# A minibinder against ribosomal protein bL21

A phenylalanine on a strand of bL21, a protein of the bacterial large ribosomal subunit, marks this site. Beside it lie nonpolar side chains and a loop containing threonine and proline.

Target sequence: MEAVQSVRAIIEAGGKQYEVAPGTVLRVEKLDIDEGSTFETDKVLMVRTADRVLFGTPYVEGAKVTATVVKHGRGRKLIVFKFKPKKRYMRKKGHRQWFTELLIDTIVVPATN

Starting binder: DSEVINEVKEELLRQNASKGRPVREVKRKKDYASFRVDFKRDGKNYYRLINVYKNKKGLFFEFEQLPRPQ

Folding the sequences together gives this model.
Amino acid sequence: MEAVQSVRAIIEAGGKQYEVAPGTVLRVEKLDIDEGSTFETDKVLMVRTADRVLFGTPYVEGAKVTATVVKHGRGRKLIVFKFKPKKRYMRKKGHRQWFTELLIDTIVVPATN
Amino acid sequence: DSEVINEVKEELLRQNASKGRPVREVKRKKDYASFRVDFKRDGKNYYRLINVYKNKKGLFFEFEQLPRPQ
Repeated sequence: MEAVQSVRAIIEAGGKQYEVAPGTVLRVEKLDIDEGSTFETDKVLMVRTADRVLFGTPYVEGAKVTATVVKHGRGRKLIVFKFKPKKRYMRKKGHRQWFTELLIDTIVVPATN
Repeated sequence: DSEVINEVKEELLRQNASKGRPVREVKRKKDYASFRVDFKRDGKNYYRLINVYKNKKGLFFEFEQLPRPQ
């Protein structure tokens, strides 16, 4: 039971990095993948297990993280106000921060020497 | 204090030395260090800064995207 918590990875998505483990729920920039479908990425910056840490340069070769797409949504309101009202156009549509919520399923740790 | 961070450094060296990827300690504090790893990809030179923080919850890592001019 404790062994499940010993595997963690850092993945890169949308120019950001997220530390994840099986069971982690996170929101990334929208992915074009249907809800309920599997998302897989090899953009793995680091993998940590109970006895070792693998570092990517730039990514850990052979590592993968799989996740289930839980839902897509919108809702980052942070862009509502720019500093200055340099605005001309302030439509929330089109370029809004759509997100995809992922439930992390598996972290594939490469066999390594 | 710095034993855990030294273990990170040794592991970075172990993983990269056999592949010709220099590892350099750029900064070190009691609970923090920054390491630089130089590497090549598709004939171009890059480097990555790996920041390591130690706190009550353990080790945390941050990877800086600092592309080098080639």

That phenylalanine is the target's Phe55, approached by the first helix and the sheet of the 70-residue binder. All structures and binding effects here are predicted by computation, not measured in a laboratory. Each variant mutates the running best and is compared with it.

## The fourth strand and the target's loop

In this model, Glu62 to His, on the binder's fourth strand, appears to improve binding. Both side chains only graze the target's Gln17, so the contacts do not explain the gain. His62 is carried forward.

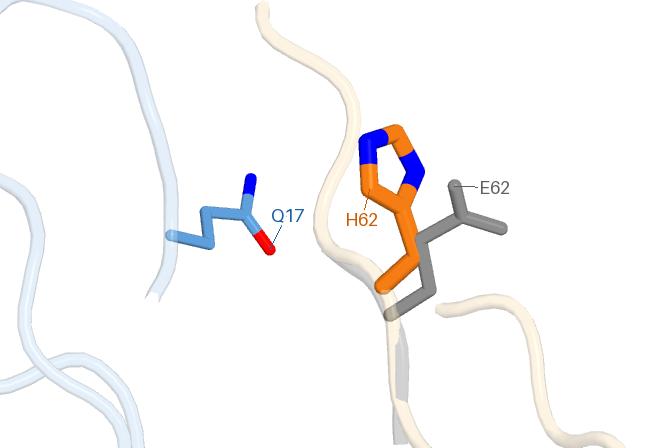
Glu62 to His near the target's Gln17, with the old side chain gray, the new one orange and target residues blue. Throughout, dashed lines are the polar contacts of just the one model drawn; the text follows the consensus of the predictions, so the two can differ.

Should Val4 to Ala, Arg21 to Asn and Phe39 to Tyr be made together, recognition of the target is predicted to improve. Helix position 4 makes no steady contact, and loop position 21 brushes the target's Thr57 either way. On the second strand, Tyr39 lies against the target's Thr57 and Pro58, as Phe did. No single mutation can be credited, and all three are kept.

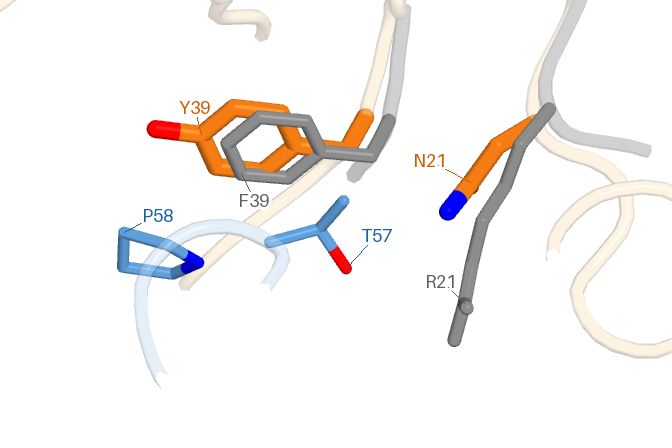
Phe39 to Tyr and Arg21 to Asn, with the target's Thr57 and Pro58.

For binding, Gln65 to His on the fourth strand presumably leaves the binder on par with the running best. A hydrogen bond to the target's Glu12 gives way to packing on its Pro58, while the binder's Arg48 gains a hydrogen bond to the target's Gly56 backbone. These changes may offset one another, and Gln65 stays.

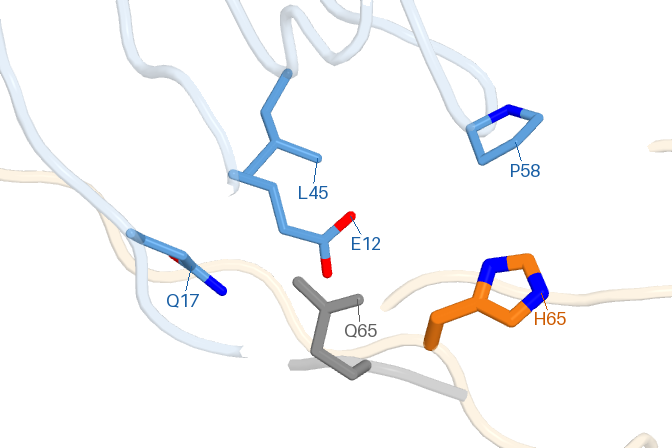
Gln65 to His among the target's Glu12, Gln17, Leu45 and Pro58.

## Around the target's Phe55 and Pro58

With Leu12 to Phe and Val37 to Thr, the binder is predicted to grip far worse. Helix position 12 still meets the target's Phe55, and position 37, on the second strand, still skims its Thr57. The binder's Gln15 loses contact with the target's Leu54. The larger ring may crowd the helix, or polar Thr may unsettle the sheet. Neither is kept.

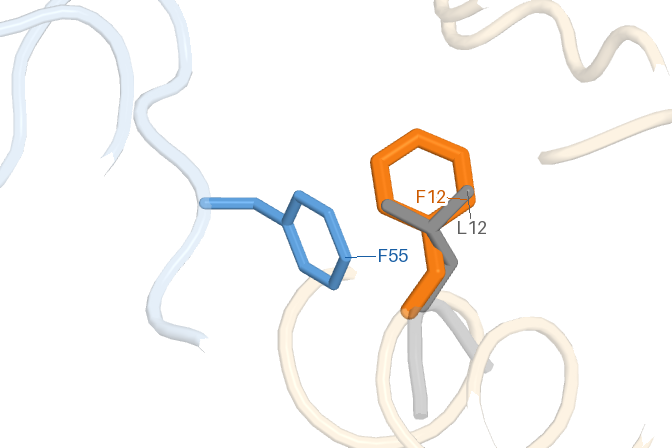
Leu12 to Phe beside the target's Phe55.

Arg48 to Leu, on the binder's third strand, is predicted to enhance affinity. Arg both packs on the target's Pro58 and hydrogen-bonds to its backbone, whereas Leu only packs. The binder's Gln65 now also reaches that proline, while its Gln15 leaves the target's Leu54. Proline's nonpolar ring plausibly suits an uncharged neighbor, and Leu48 joins the running best.

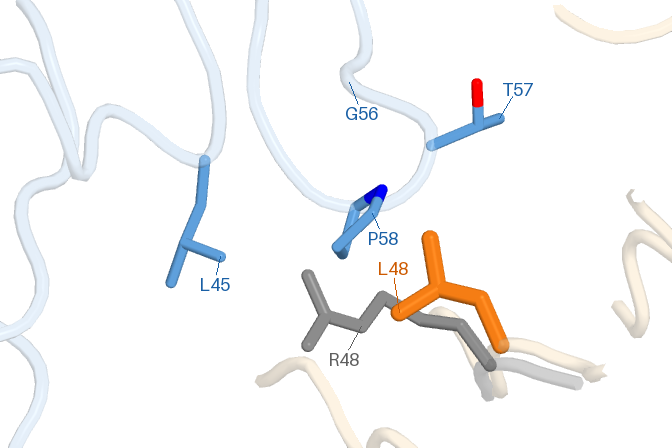
Arg48 to Leu, with the target's Leu45, Gly56, Thr57 and Pro58.

Gln15 to Ile and Gln65 to Phe together appear, in the model, to make binding far worse. On the helix, Gln15 hydrogen-bonds to the backbone of the target's Val53 and Phe55, but Ile can only lean on Phe55. Phe65 adds the target's Glu12 and Leu45 to its Pro58 contact, while the binder's Ile50 loses the target's Phe55. Leaving backbone groups without a partner is a likely cost, though the pairing prevents certainty. Both are dropped.

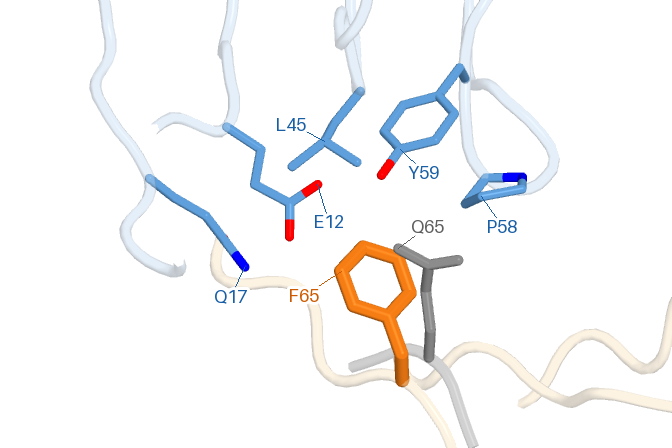
Gln65 to Phe among the target's Glu12, Gln17, Leu45, Pro58 and Tyr59.

## The nonpolar patch and the neighboring helix

Should Phe63 on the fourth strand become Glu, predicted recognition deteriorates sharply. Phe63 nestles among the target's Ile10, Gln17, Leu45, Met46 and Phe55, and its backbone hydrogen-bonds to Gln17. With Glu, the model cannot place the binder reliably, probably because burying a charge in this oily patch is costly. Phe63 stays.

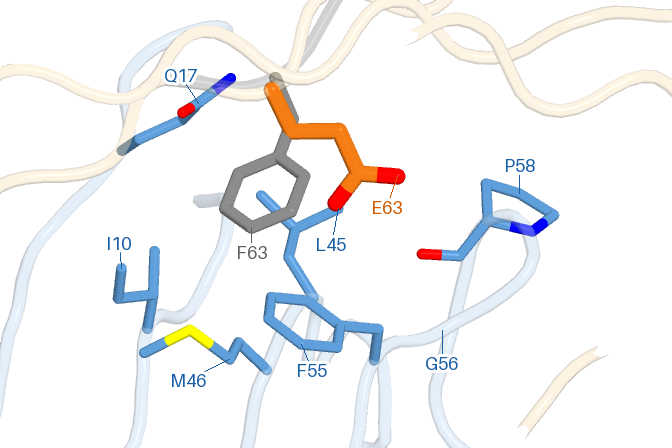
Phe63 to Glu, laid onto the earlier design's pose, near the target's Ile10, Gln17, Leu45, Met46 and Phe55.

Arg14 to Met, on the helix, presumably leaves the binder level with the running best in binding. Neither side chain holds a steady contact with the target, which fits the lack of effect. Arg14 remains.

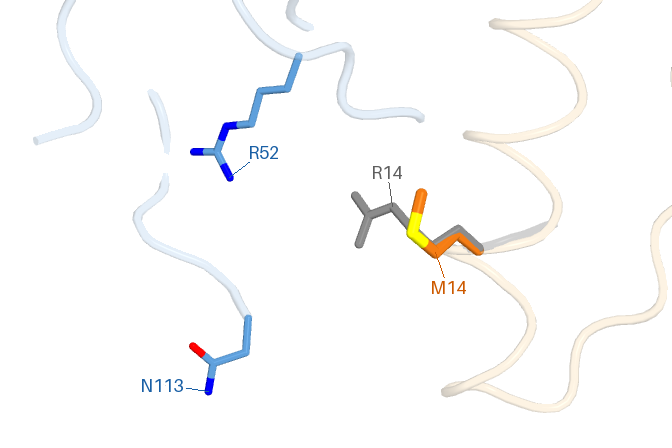
Arg14 to Met, with the target's Arg52 and Asn113.

With Asn21 to His and Phe63 to Tyr, the modelled grip is far weaker. Position 21 still only brushes the target's Thr57. Tyr63 keeps the backbone bond to the target's Gln17 and adds hydrogen bonds to its Leu45 and Gly56 backbone, but packs only on Leu45. The binder's Leu48 gains the target's Thr57, and its Ile50 loses Phe55. The new bonds seem poor compensation for lost packing, and both mutations are discarded.

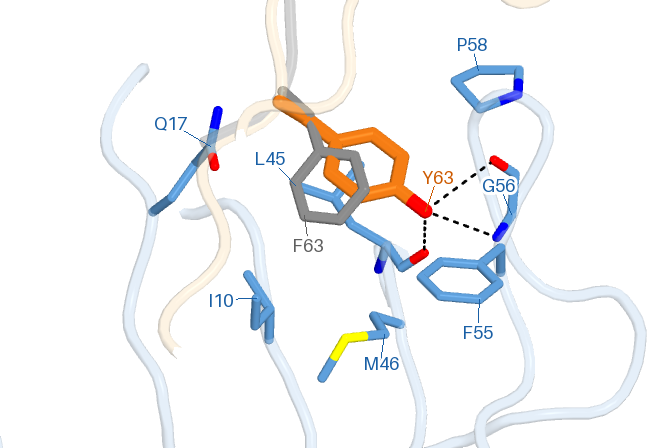
Phe63 to Tyr among the target's Ile10, Gln17, Leu45, Met46, Phe55 and Gly56.

Ile50 to Trp, on the third strand, is expected to reduce affinity. Where Ile touches only the target's Phe55, Trp also reaches its Leu45 and Met46. However, the binder's Phe63 stops packing on the target's Ile10, Gln17 and Met46, and picks up Pro58. The bulky ring seems to displace a well-seated neighbor, so Ile50 stays.

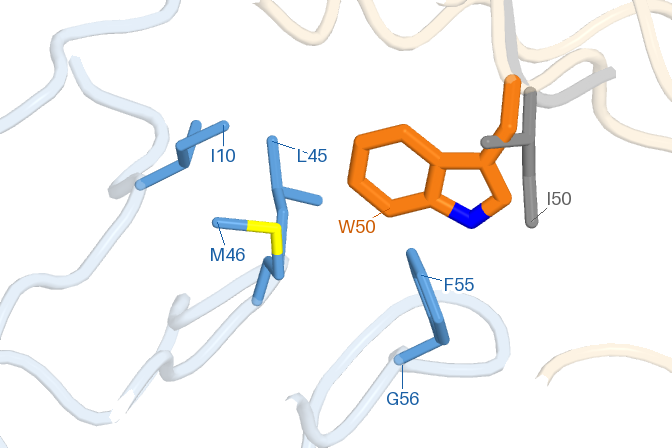
Ile50 to Trp, with the target's Ile10, Leu45, Met46, Phe55 and Gly56.

In this model, Phe61 to Tyr, Phe63 to His and Gln65 to Arg, all on the fourth strand, appear to weaken binding greatly. Tyr61 stays on the target's Met46 and Phe55 and hydrogen-bonds to the target's Arg48. Arg65 adds a salt bridge to the target's Glu12 and a hydrogen bond to its Tyr59. His63 keeps its backbone bond but packs only on the target's Leu45. That loss may outweigh the polar gains, although no mutation is isolated. None is retained.

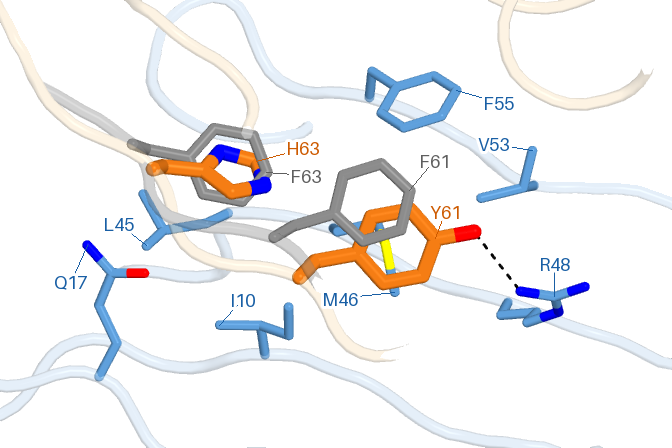
Phe63 to His and Phe61 to Tyr, with the target's Ile10, Gln17, Leu45, Met46, Arg48 and Phe55.

Should Val8 to Leu, Arg14 to Leu and Phe63 to Tyr be combined, recognition is predicted to fall steeply. On the helix, Leu8 extends from the target's Phe55 to its Val53, Leu14 makes no steady contact, and Glu11 gains a salt bridge to the target's Arg52. Tyr63 hydrogen-bonds to the target's Leu45 backbone but no longer packs on its Ile10, Gln17 or Phe55. Suspicion again falls on the added hydroxyl, and the running best stands.

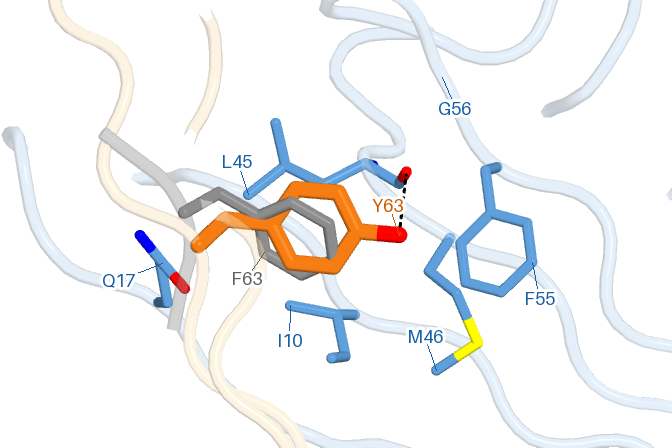
Phe63 to Tyr beside the target's Ile10, Gln17, Leu45, Met46, Phe55 and Gly56.

## Contacts across the sheet and helix

In terms of binding, Asp1 to Gly with Ile50 to Val presumably makes the binder superior to the running best. Position 1 has no steady target contact either way. Val50 draws back to a light touch on the target's Phe55, and the binder's His62 settles against the target's Gln17. A smaller side chain may let the sheet seat better, consistent with the Trp result, but the credit cannot be divided. Both are carried forward.

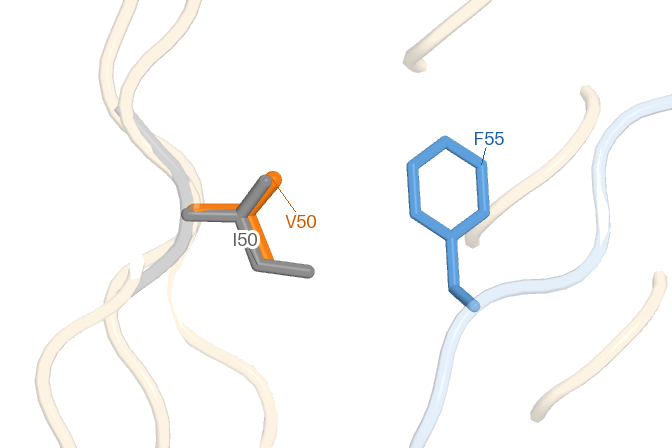
Ile50 to Val beside the target's Phe55.

With Tyr39 to Lys, the binder is computed to grip far worse. The ring's packing on the target's Thr57 and Pro58 is replaced by a hydrogen bond to the Thr57 backbone. A flexible, charged chain probably cannot cover this loop as Phe or Tyr does, and Tyr39 stays.

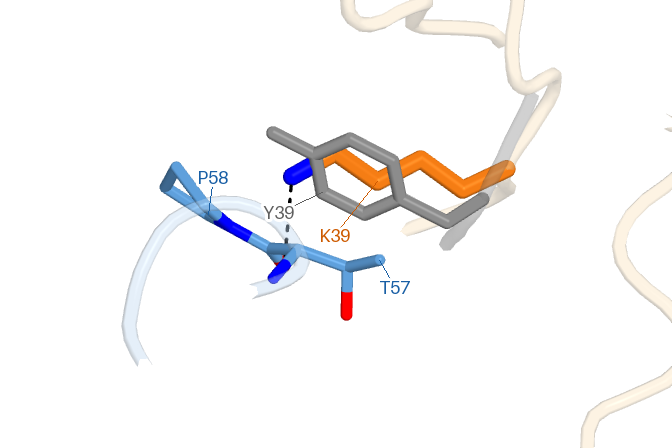
Tyr39 to Lys, with the target's Thr57 and Pro58.

Gln65 to Met is predicted to be affinity-neutral. Met keeps contact with the target's Pro58 and adds its Leu45 and Tyr59, to no evident benefit. As with His, the position seems tolerant, and Gln65 remains.

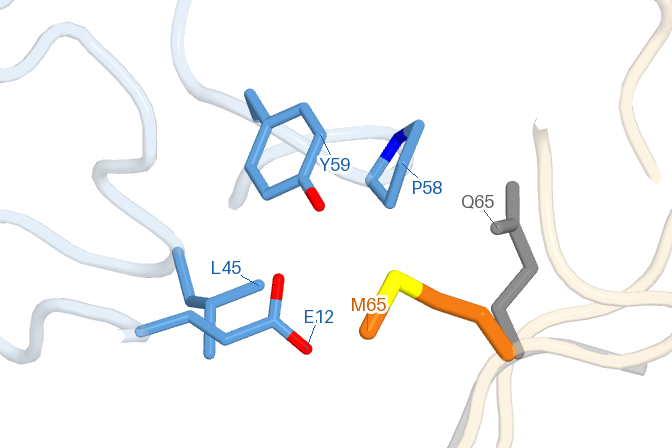
Gln65 to Met among the target's Glu12, Leu45, Pro58 and Tyr59.

In the model, Phe63 to Asn appears to leave the binder far worse at binding. The backbone bond to the target's Gln17 survives, but the side-chain packing vanishes, and the binder's Phe61 loses the target's Ile10. Small, polar Asn presumably leaves the patch unfilled, despite new packing by the binder's Arg41 and Val50. Phe63 is retained.

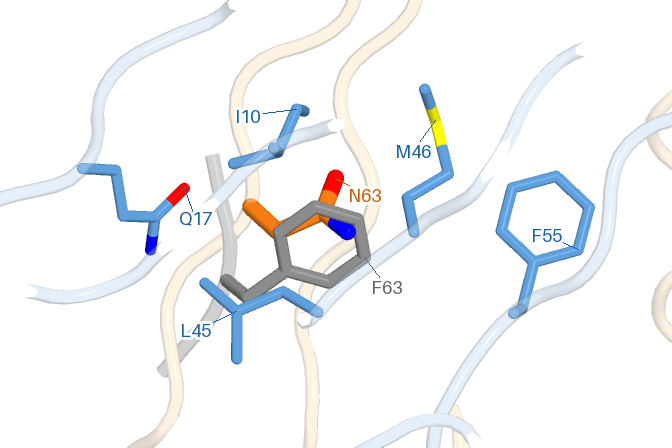
Phe63 to Asn among the target's Ile10, Gln17, Leu45, Met46 and Phe55.

Should Glu11 on the helix become Leu, recognition is expected to stay about the same. Both touch the target's Phe55, and Leu also reaches its Val53. Glu's carbon chain may already supply enough packing, and Glu11 stays.

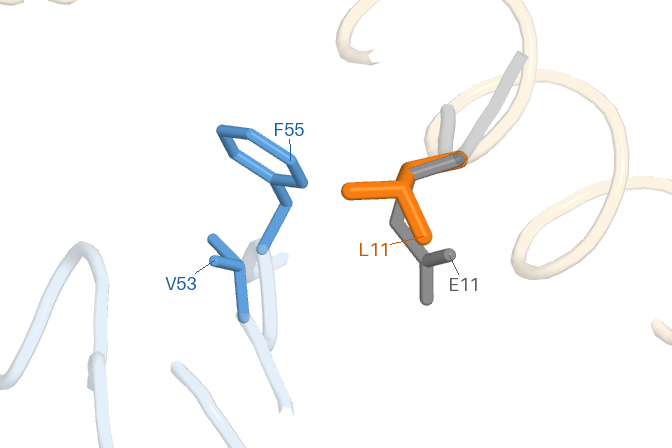
Glu11 to Leu, with the target's Val53 and Phe55.

## What the target wants

The overall best carries Gly1, Ala4, Asn21, Tyr39, Leu48, Val50 and His62. Its modelled interface is confident, and it is predicted to bind far better than the starting design.

Final binder: GSEAINEVKEELLRQNASKGNPVREVKRKKDYASFRVDYKRDGKNYYLLVNVYKNKKGLFFHFEQLPRPQ

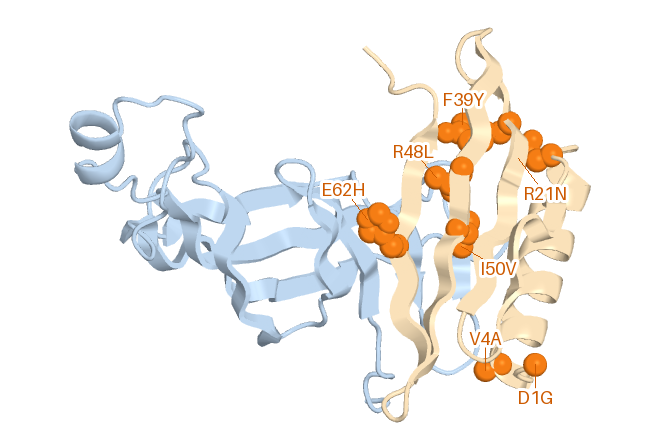
The final complex, with the target pale blue, the binder pale orange and side chains that differ from the start as orange spheres.

The predictions favor Phe at binder position 63, filling the patch formed by the target's Ile10, Leu45, Met46 and Phe55, with Phe61 alongside. On the target's Thr57 and Pro58 loop, they favor an aromatic ring at binder position 39 and nonpolar Leu at 48. The favored helix keeps Leu12 against the target's Phe55 and Gln15 bonded to the target's backbone, though both were changed only in combinations. Binder position 50 suits a modest nonpolar side chain, position 62 prefers His to Glu, and positions 11, 14 and 65 show some tolerance.

The predictions argue against polar or charged side chains at binder position 63, Lys at 39 and bulk at 50, and against giving up nonpolar packing for extra hydrogen bonds.